Interviewer: The target is a DUF1059 domain-containing protein from unclassified Acidobacteriota, possibly just one domain of it: MAKVLKCGEVFAGCDTVIYGKDEDEVLAKEEQHARDDHNMTMIPMDTIKEMANHIQDGAQPRRRWFGFR

The starting binder is an antibody Fv, numbered sequentially along each chain: VH: QVQLVQSGAEVKKPGSSVKVSCKASGGTSNYWKMSWVRQAPGQGLEWMGWINRVRGKTNYAQKFQGRVIITADESSNTAYMELNSLKSEDTAVYYCAKSFLIYGPIGGEDYLIPFSIWGQGTMVTVSS VL: DIVLTQTPLSLPVSLGDQASISCRSSQSLVDDDGDTELHWYLQKPGQSPKLLIYKGSNRASGVPDRFSGSGSGTDFTLKISRVEAEDLGVYFCSQSLEKPPYTFGAGTKLELK

Predicted structure:
Amino acid sequence: MAKVLKCGEVFAGCDTVIYGKDEDEVLAKEEQHARDDHNMTMIPMDTIKEMANHIQDGAQPRRRWFGFR
Amino acid sequence: QVQLVQSGAEVKKPGSSVKVSCKASGGTSNYWKMSWVRQAPGQGLEWMGWINRVRGKTNYAQKFQGRVIITADESSNTAYMELNSLKSEDTAVYYCAKSFLIYGPIGGEDYLIPFSIWGQGTMVTVSS
Amino acid sequence: DIVLTQTPLSLPVSLGDQASISCRSSQSLVDDDGDTELHWYLQKPGQSPKLLIYKGSNRASGVPDRFSGSGSGTDFTLKISRVEAEDLGVYFCSQSLEKPPYTFGAGTKLELK
């Protein structure tokens, strides 16, 4: 089960959805996305904590072959 | 360019404690999960535990449960590992290591890979 | 705990040789997404370990293409097509499927004959 963060819950107007294997990967990816696409050189710790509170369980839409494990 | 800089070598007597620091510098990220890994002379690598900076959550390897305390200082980007009730078999180099997001091939997935950045190591010698 | 068994423990070579190092896992390292959770590290004499190969077969940044990783499920191989002096040291495999605990192989020392 993937972990999911909808960027729009943190940055208004952002349509990006971040997927990761766990919370750690989602947070690392969202930090990179925010740096690249929202021009935030360093995300404040309070914002990172808020991001973590929005992480939910979900499935990556592109996974279709279970035999490729 | 993230670097992990550890505190200096220590010589300890059995029964005492040691506290090793690891400061992350030069990075653009406030998020990290820091692991501590030790290596006895001529031996392999042994994971001791980690701390998640965001929530202060820790996890310890069973072997070290009750003897190891891993902490983080919110203001200084520094993690600490304290090992109590030292024995001669605790003589080792102690490393901090963190995960780093590694960019995959163009069009591929990026991955958070464990132990992708390591500190320089801290020698702890336990002798009578 | 997932046990990683490396063979050989010592691998004497001449410069220019091909080298092959094995890592066997006590259980499959393929996760629910089909990703391989096996990584390789090189520890040169007097240095910290450095990531070499991640997710079974992907070279880390700056790693020469003479290094390749392969394998399936429980059996993994690191190959060096032409050993150079800078490649000498101890190679470790590590798994991240079960975390906690992370576990490591015992290491393979690549050394000159």

What does the site look like?

Designer: It is mostly helical, with charged target residues such as Glu23, Asp24, Lys29, Glu31 and Lys49 around nonpolar Leu27, Ala28, Met45 and Ile48. The heavy-chain loops cover these, while the light chain meets the target's Lys21 and Asp22. Every structure and binding outcome here is computed rather than measured.

Interviewer: Is predicted binding worse or better with heavy-chain Arg55→Lys?

Designer: Neither; it is about the same. In CDR-H2, arginine forms a salt bridge with target Glu23 and a hydrogen bond with Asn53. Lysine keeps only the bridge, which suggests the hydrogen bond adds little. The starting sequence remains the working design.

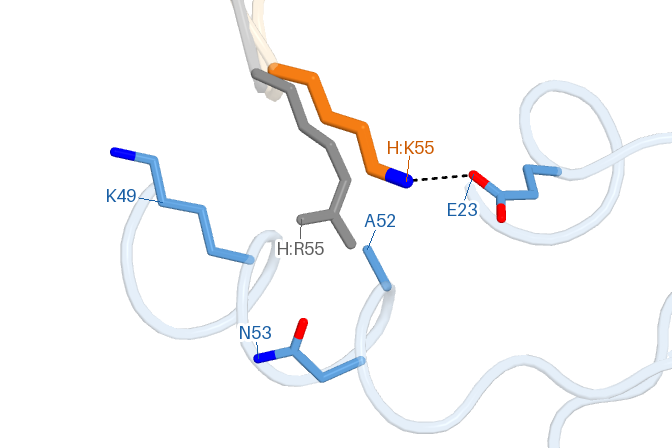
Heavy-chain Arg55→Lys near target Glu23, Lys49, Ala52 and Asn53, with the old side chain gray, the new one orange and target residues blue. Dashes in these pictures mark polar contacts in a single prediction; the text goes by what most predictions agree on, which may be fewer bonds.

Interviewer: Characterise the predicted effect of heavy-chain Gly56→Asp.

Designer: Favourable: modelled binding improves. This CDR-H2 glycine has no lasting contact with the target, whereas aspartate offers a carboxylate to the positive tip of target Lys49. The new salt bridge is the likely reason, and Asp56 joins the working design.

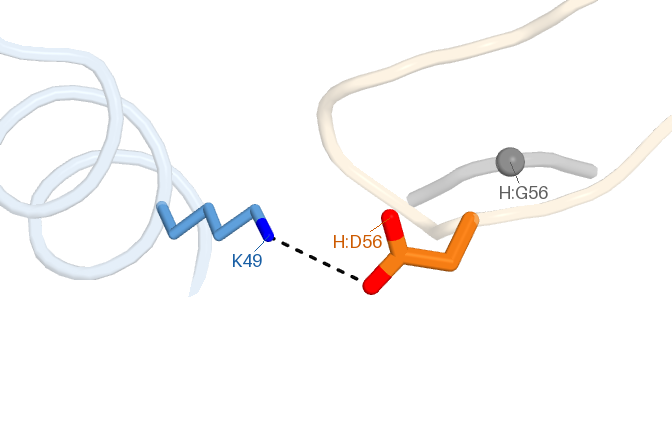
Heavy-chain Gly56→Asp beside target Lys49.

Interviewer: Is heavy-chain Leu101→Glu + light-chain Asp33→Gln an improvement or a regression?

Designer: A large predicted regression. Leu101 in CDR-H3 rests against target Ala28 and Lys29, and glutamate holds no steady contact there. In CDR-L1, glutamine still touches target Lys21 but lacks the charge for aspartate's salt bridge.

CDR-H3 also rearranges. Heavy-chain Phe100 and Ile102 gain contacts, but Glu109 loses its bridge to target Lys29, and Leu112 its backbone hydrogen bond to target Glu25. Either swap could be responsible, and both are dropped.

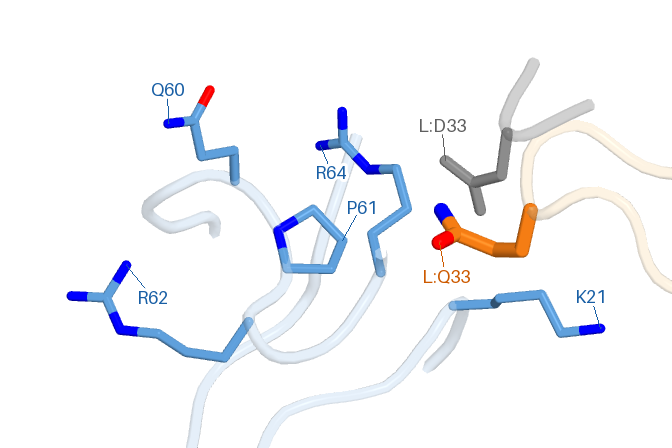
Light-chain Asp33→Gln with target Lys21, Gln60, Pro61, Arg62 and Arg64.

Interviewer: Suppose someone swaps in heavy-chain Asp110→Glu + light-chain Glu37→Lys. Would that be an upgrade?

Designer: No, a predicted downgrade, so neither stays. Before and after, position 110 in CDR-H3 only grazes the target around Glu25 and Lys29, and position 37 in CDR-L1 only brushes target Lys21. The clearer loss is indirect: heavy-chain Glu109 no longer pairs with target Lys29, although heavy-chain Tyr31 and Val54 gain contact with target Ile48. A new lysine near the target's Lys21 might also be repelled, but the swaps cannot be separated.

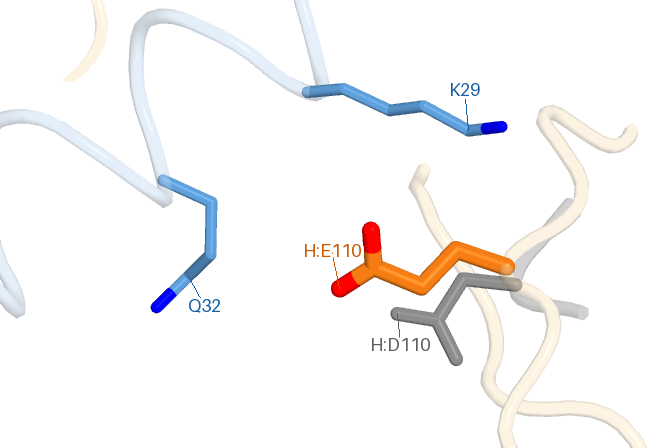
Heavy-chain Asp110→Glu near target Lys29 and Gln32.

Interviewer: True or false: with heavy-chain Val54→Asp, predicted binding holds up.

Designer: False; it falls steeply. This CDR-H2 valine nestles against target Leu27 and Lys49. With aspartate, the antibody has no reliably predicted placement, so there are no new contacts to read. Presumably it is costly to shed water from a carboxylate beside a leucine, even with a lysine nearby. Valine stays.

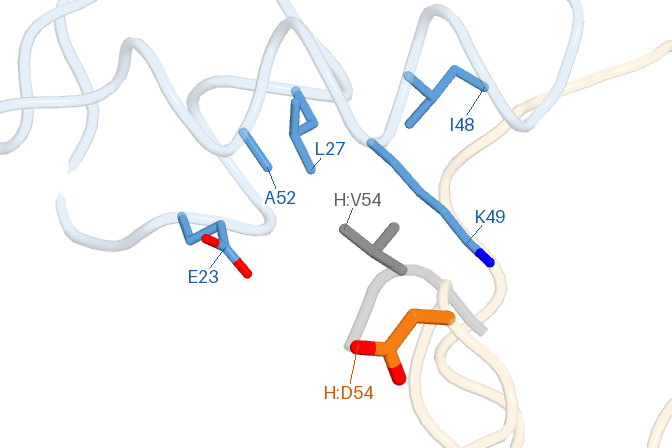
Heavy-chain Val54→Asp, overlaid on the earlier design's pose, among target Glu23, Leu27, Ile48, Lys49 and Ala52.

Interviewer: Quick check on heavy-chain Thr28→Asn + Tyr111→His: gain, loss or wash?

Designer: A predicted wash. Thr28 in CDR-H1 hydrogen-bonds to target Arg35 and the backbone of Thr41; asparagine merely leans on Thr41. Position 111 in CDR-H3 hardly reaches target Glu25 with either ring. Heavy-chain Trp32 picks up contact with target Met45, but the working design is unchanged.

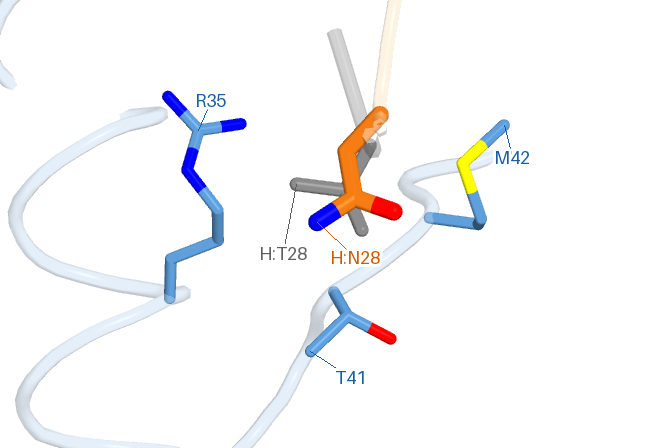
Heavy-chain Thr28→Asn with target Arg35, Thr41 and Met42.

Interviewer: Is predicted binding worse or better with heavy-chain Thr28→Asn alone?

Designer: Neither, and threonine stays. Asparagine gives up the same hydrogen bonds and only skims target Glu31, Arg35 and Met42. Those bonds seem dispensable, perhaps because water can replace them.

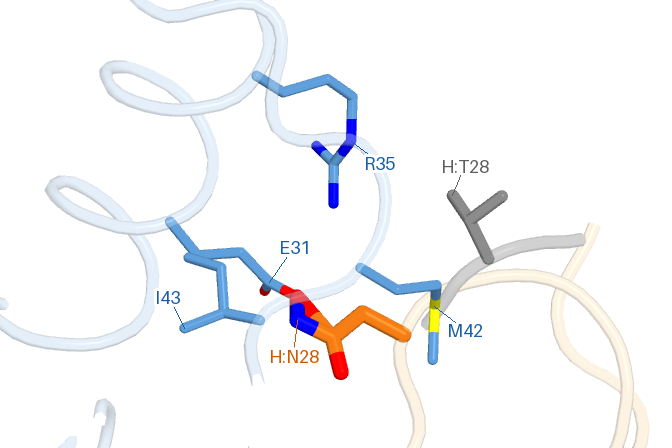
Heavy-chain Thr28→Asn, with the old binder overlaid on the new pose, near target Glu31, Arg35, Met42 and Ile43.

Interviewer: How would you characterise heavy-chain Arg55→Phe + Asp110→Phe?

Designer: Neutral in the prediction, so it is not kept. Arg55 gives up its bridge to target Glu23 and its hydrogen bonds to Asn53 and the Ala52 backbone. The ring instead lies against target Glu23, Leu27 and Ala52. Phe110 turns a glancing contact into a backbone hydrogen bond with target Lys29, and heavy-chain Asn52 gains a hydrogen bond to target Asp24. The new packing and bonds may offset what arginine supplies.

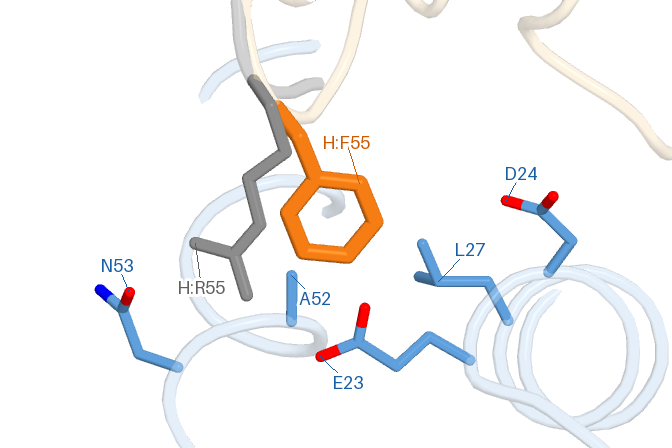
Heavy-chain Arg55→Phe among target Glu23, Asp24, Leu27, Ala52 and Asn53.

Interviewer: Is heavy-chain Trp32→Phe an improvement or a regression over the working design?

Designer: Neither; it is predicted to perform on par. The CDR-H1 tryptophan sits against target Glu31, and the smaller ring also reaches Leu27, Ala28 and Ile48. Touching more of this nonpolar patch apparently is not enough by itself. Tryptophan stays.

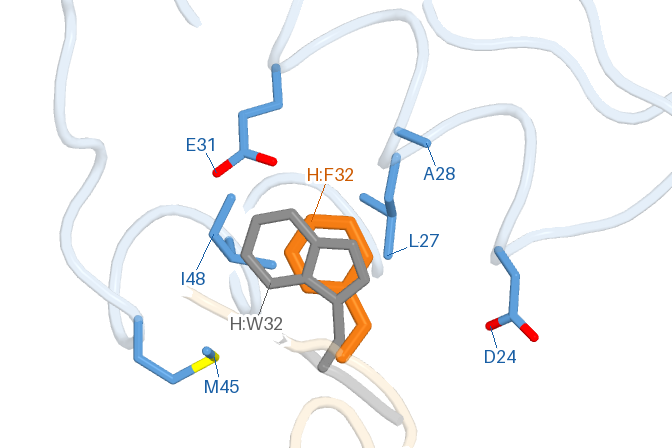
Heavy-chain Trp32→Phe with target Leu27, Ala28, Glu31 and Ile48.

Interviewer: Would heavy-chain Asp56→Glu + Leu101→Phe be an upgrade?

Designer: No, a severe predicted downgrade, and both are discarded. Asp56 pairs with target Lys49, and Leu101 covers target Ala28 and Lys29. The variant settles into no trustworthy pose, so contacts cannot say why. Each swap keeps the chemical class but adds size, which might spoil the fit at either spot.

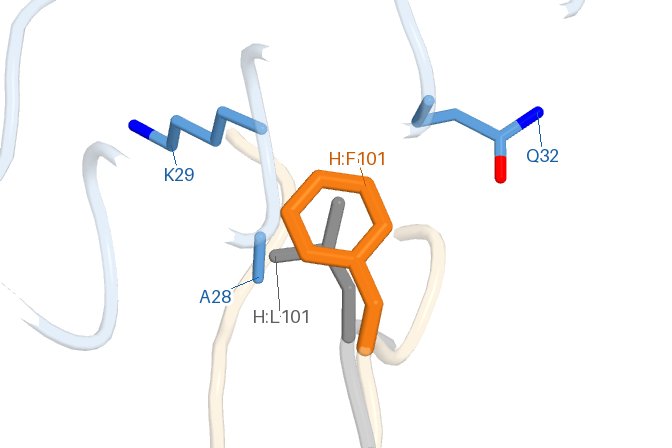
Heavy-chain Leu101→Phe near target Ala28, Lys29 and Gln32.

Interviewer: True or false: with heavy-chain Thr28→Asn + Trp32→Pro, predicted binding holds up.

Designer: True; it is about level. Asn28 lies against target Arg35 without threonine's hydrogen bonds, and proline loses tryptophan's contact with target Glu31. The large ring at 32 therefore looks inessential. Neither swap is carried forward.

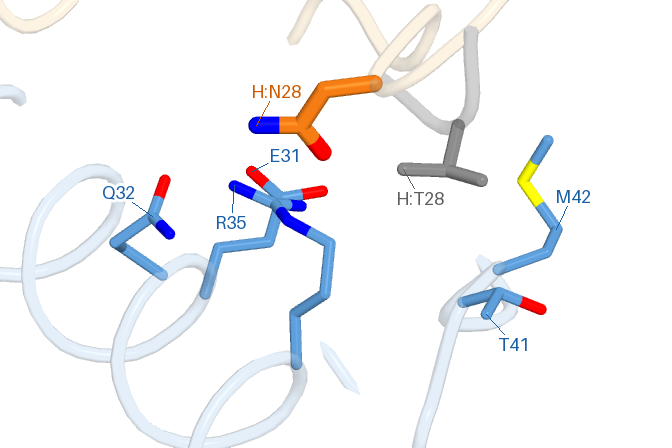
Heavy-chain Thr28→Asn near target Glu31, Arg35, Thr41 and Met42.

Interviewer: Heavy-chain Trp32→Ile + Val54→Trp: gain, loss or wash?

Designer: A predicted loss, so both are set aside. Ile32 trades target Glu31 for Asp24 and Ala28. Trp54 spreads over target Glu23, Leu27, Ile48 and Ala52 and hydrogen-bonds to Asp24, but lacks valine's contact with Lys49. The broader contacts do not explain the decline. Since position 32 tolerates phenylalanine and proline, I suspect the bulk at 54, though that swap is not isolated.

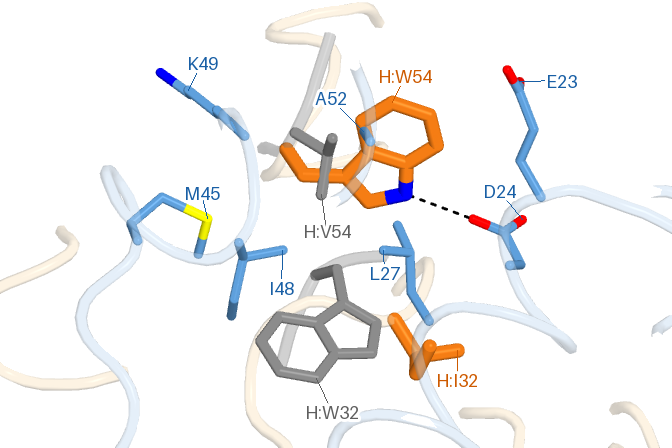
Heavy-chain Trp32→Ile + Val54→Trp among target Glu23, Asp24, Leu27, Ile48, Lys49 and Ala52.

Interviewer: Is predicted binding worse or better with heavy-chain Arg53→Tyr + Val54→Ile?

Designer: Worse. Tyrosine in CDR-H2 meets target Met45 as arginine does. Isoleucine keeps target Lys49 but exchanges Leu27 for Ile48. CDR-H1 gains some contacts, yet heavy-chain Asp56 loses its salt bridge to target Lys49. That is a plausible cause, and either swap could disturb it. The working design stands.

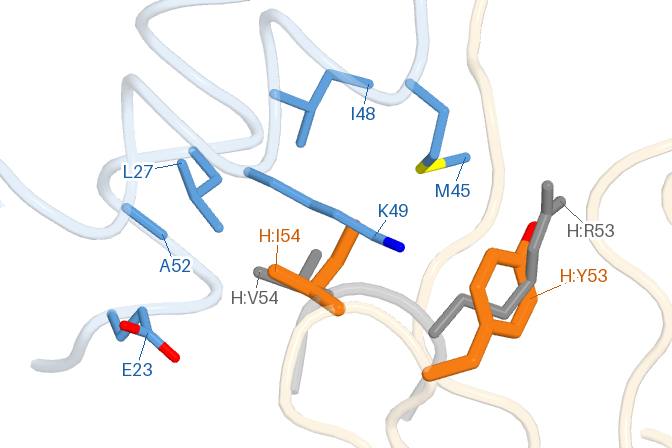
Heavy-chain Arg53→Tyr + Val54→Ile with target Leu27, Met45, Ile48 and Lys49.

Interviewer: Characterise the effect of heavy-chain Trp32→Lys + Gly104→Asp.

Designer: Favourable: predicted binding improves, and both enter the working design. Where tryptophan simply touches target Glu31, lysine forms a salt bridge with it and lays its hydrocarbon stem along target Leu27 and Ile48. Position 104 in CDR-H3 has no steady contact before or after. Heavy-chain Thr28 also settles against target Arg35, while heavy-chain Leu112 leaves target Ala28.

Phenylalanine at 32 reaches the same patch without a gain, so the charge pair is an attractive explanation. Still, Asp104 could act through loop shape or overall charge.

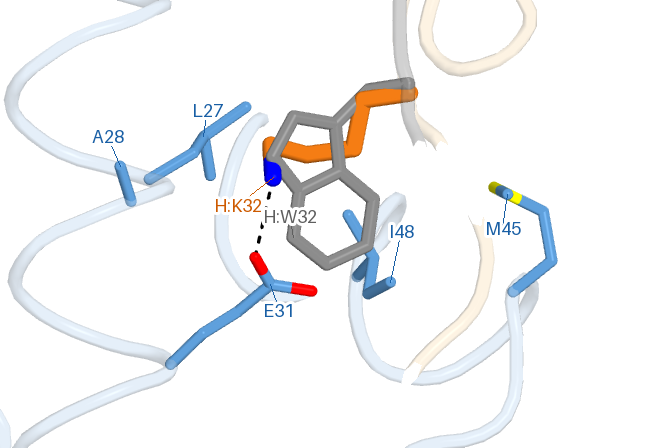
Heavy-chain Trp32→Lys with target Leu27, Ala28, Glu31, Met45 and Ile48.

Interviewer: On that working design, is heavy-chain Thr28→Asn an improvement or a regression?

Designer: Neither; the prediction is much the same. Asparagine stays against target Arg35 but loses the hydrogen bond, and light-chain Asp35 loses a bridge to target Arg63. Neither loss appears to matter much, and threonine stays.

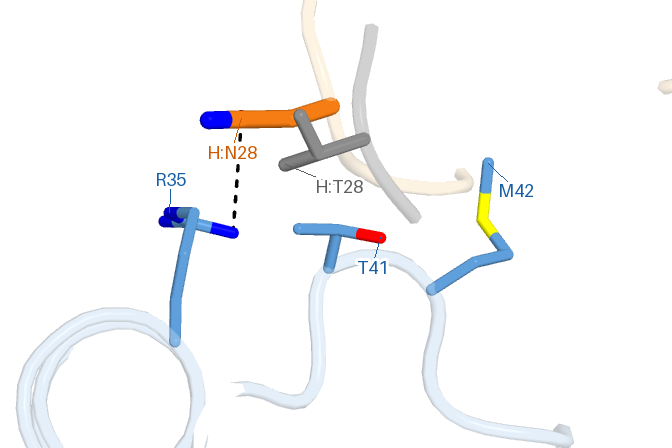
Heavy-chain Thr28→Asn beside target Arg35, Thr41 and Met42.

Interviewer: Which design comes out best overall?

Designer: The one carrying heavy-chain Trp32→Lys + Gly56→Asp + Gly104→Asp. It is predicted to bind far better than the start, with moderate confidence in the modelled interface.

Its sequence is: VH: QVQLVQSGAEVKKPGSSVKVSCKASGGTSNYKKMSWVRQAPGQGLEWMGWINRVRDKTNYAQKFQGRVIITADESSNTAYMELNSLKSEDTAVYYCAKSFLIYDPIGGEDYLIPFSIWGQGTMVTVSS VL: DIVLTQTPLSLPVSLGDQASISCRSSQSLVDDDGDTELHWYLQKPGQSPKLLIYKGSNRASGVPDRFSGSGSGTDFTLKISRVEAEDLGVYFCSQSLEKPPYTFGAGTKLELK

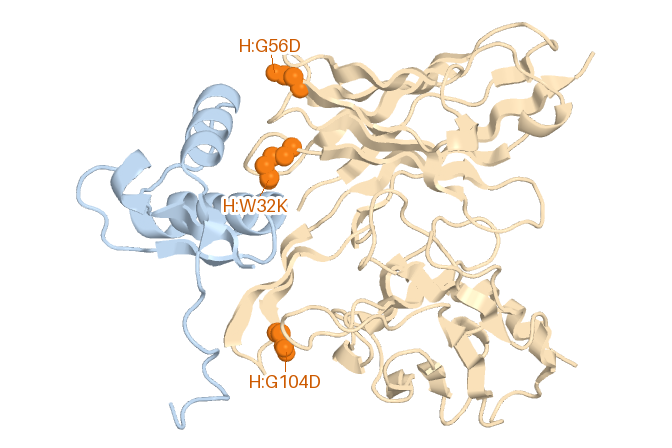
The final complex, with the target pale blue, the binder pale orange and the side chains that differ from the start as orange spheres.

Interviewer: What does this target want from a binder?

Designer: The predictions favour matched charges around compact nonpolar contacts. On the heavy chain, that means aspartate at 56 for target Lys49, the clearest single gain, and probably lysine at 32 for target Glu31, seen only alongside Asp104. They favour keeping Val54 against target Leu27 and Lys49, and Leu101 over target Ala28 and Lys29, although Leu101 is never changed alone.

Heavy-chain Lys33 and light-chain Lys99 pair with target Asp24 and Asp22 respectively, but go untested. Heavy-chain positions 28 and 55 look tolerant.

Avoid an acid at heavy-chain 54, and be wary of added bulk there or at 101. Watch neighbouring residues too, since several variants predicted to bind less well lose the bridge from heavy-chain Glu109 to target Lys29 or from heavy-chain Asp56 to target Lys49, even while gaining contacts elsewhere.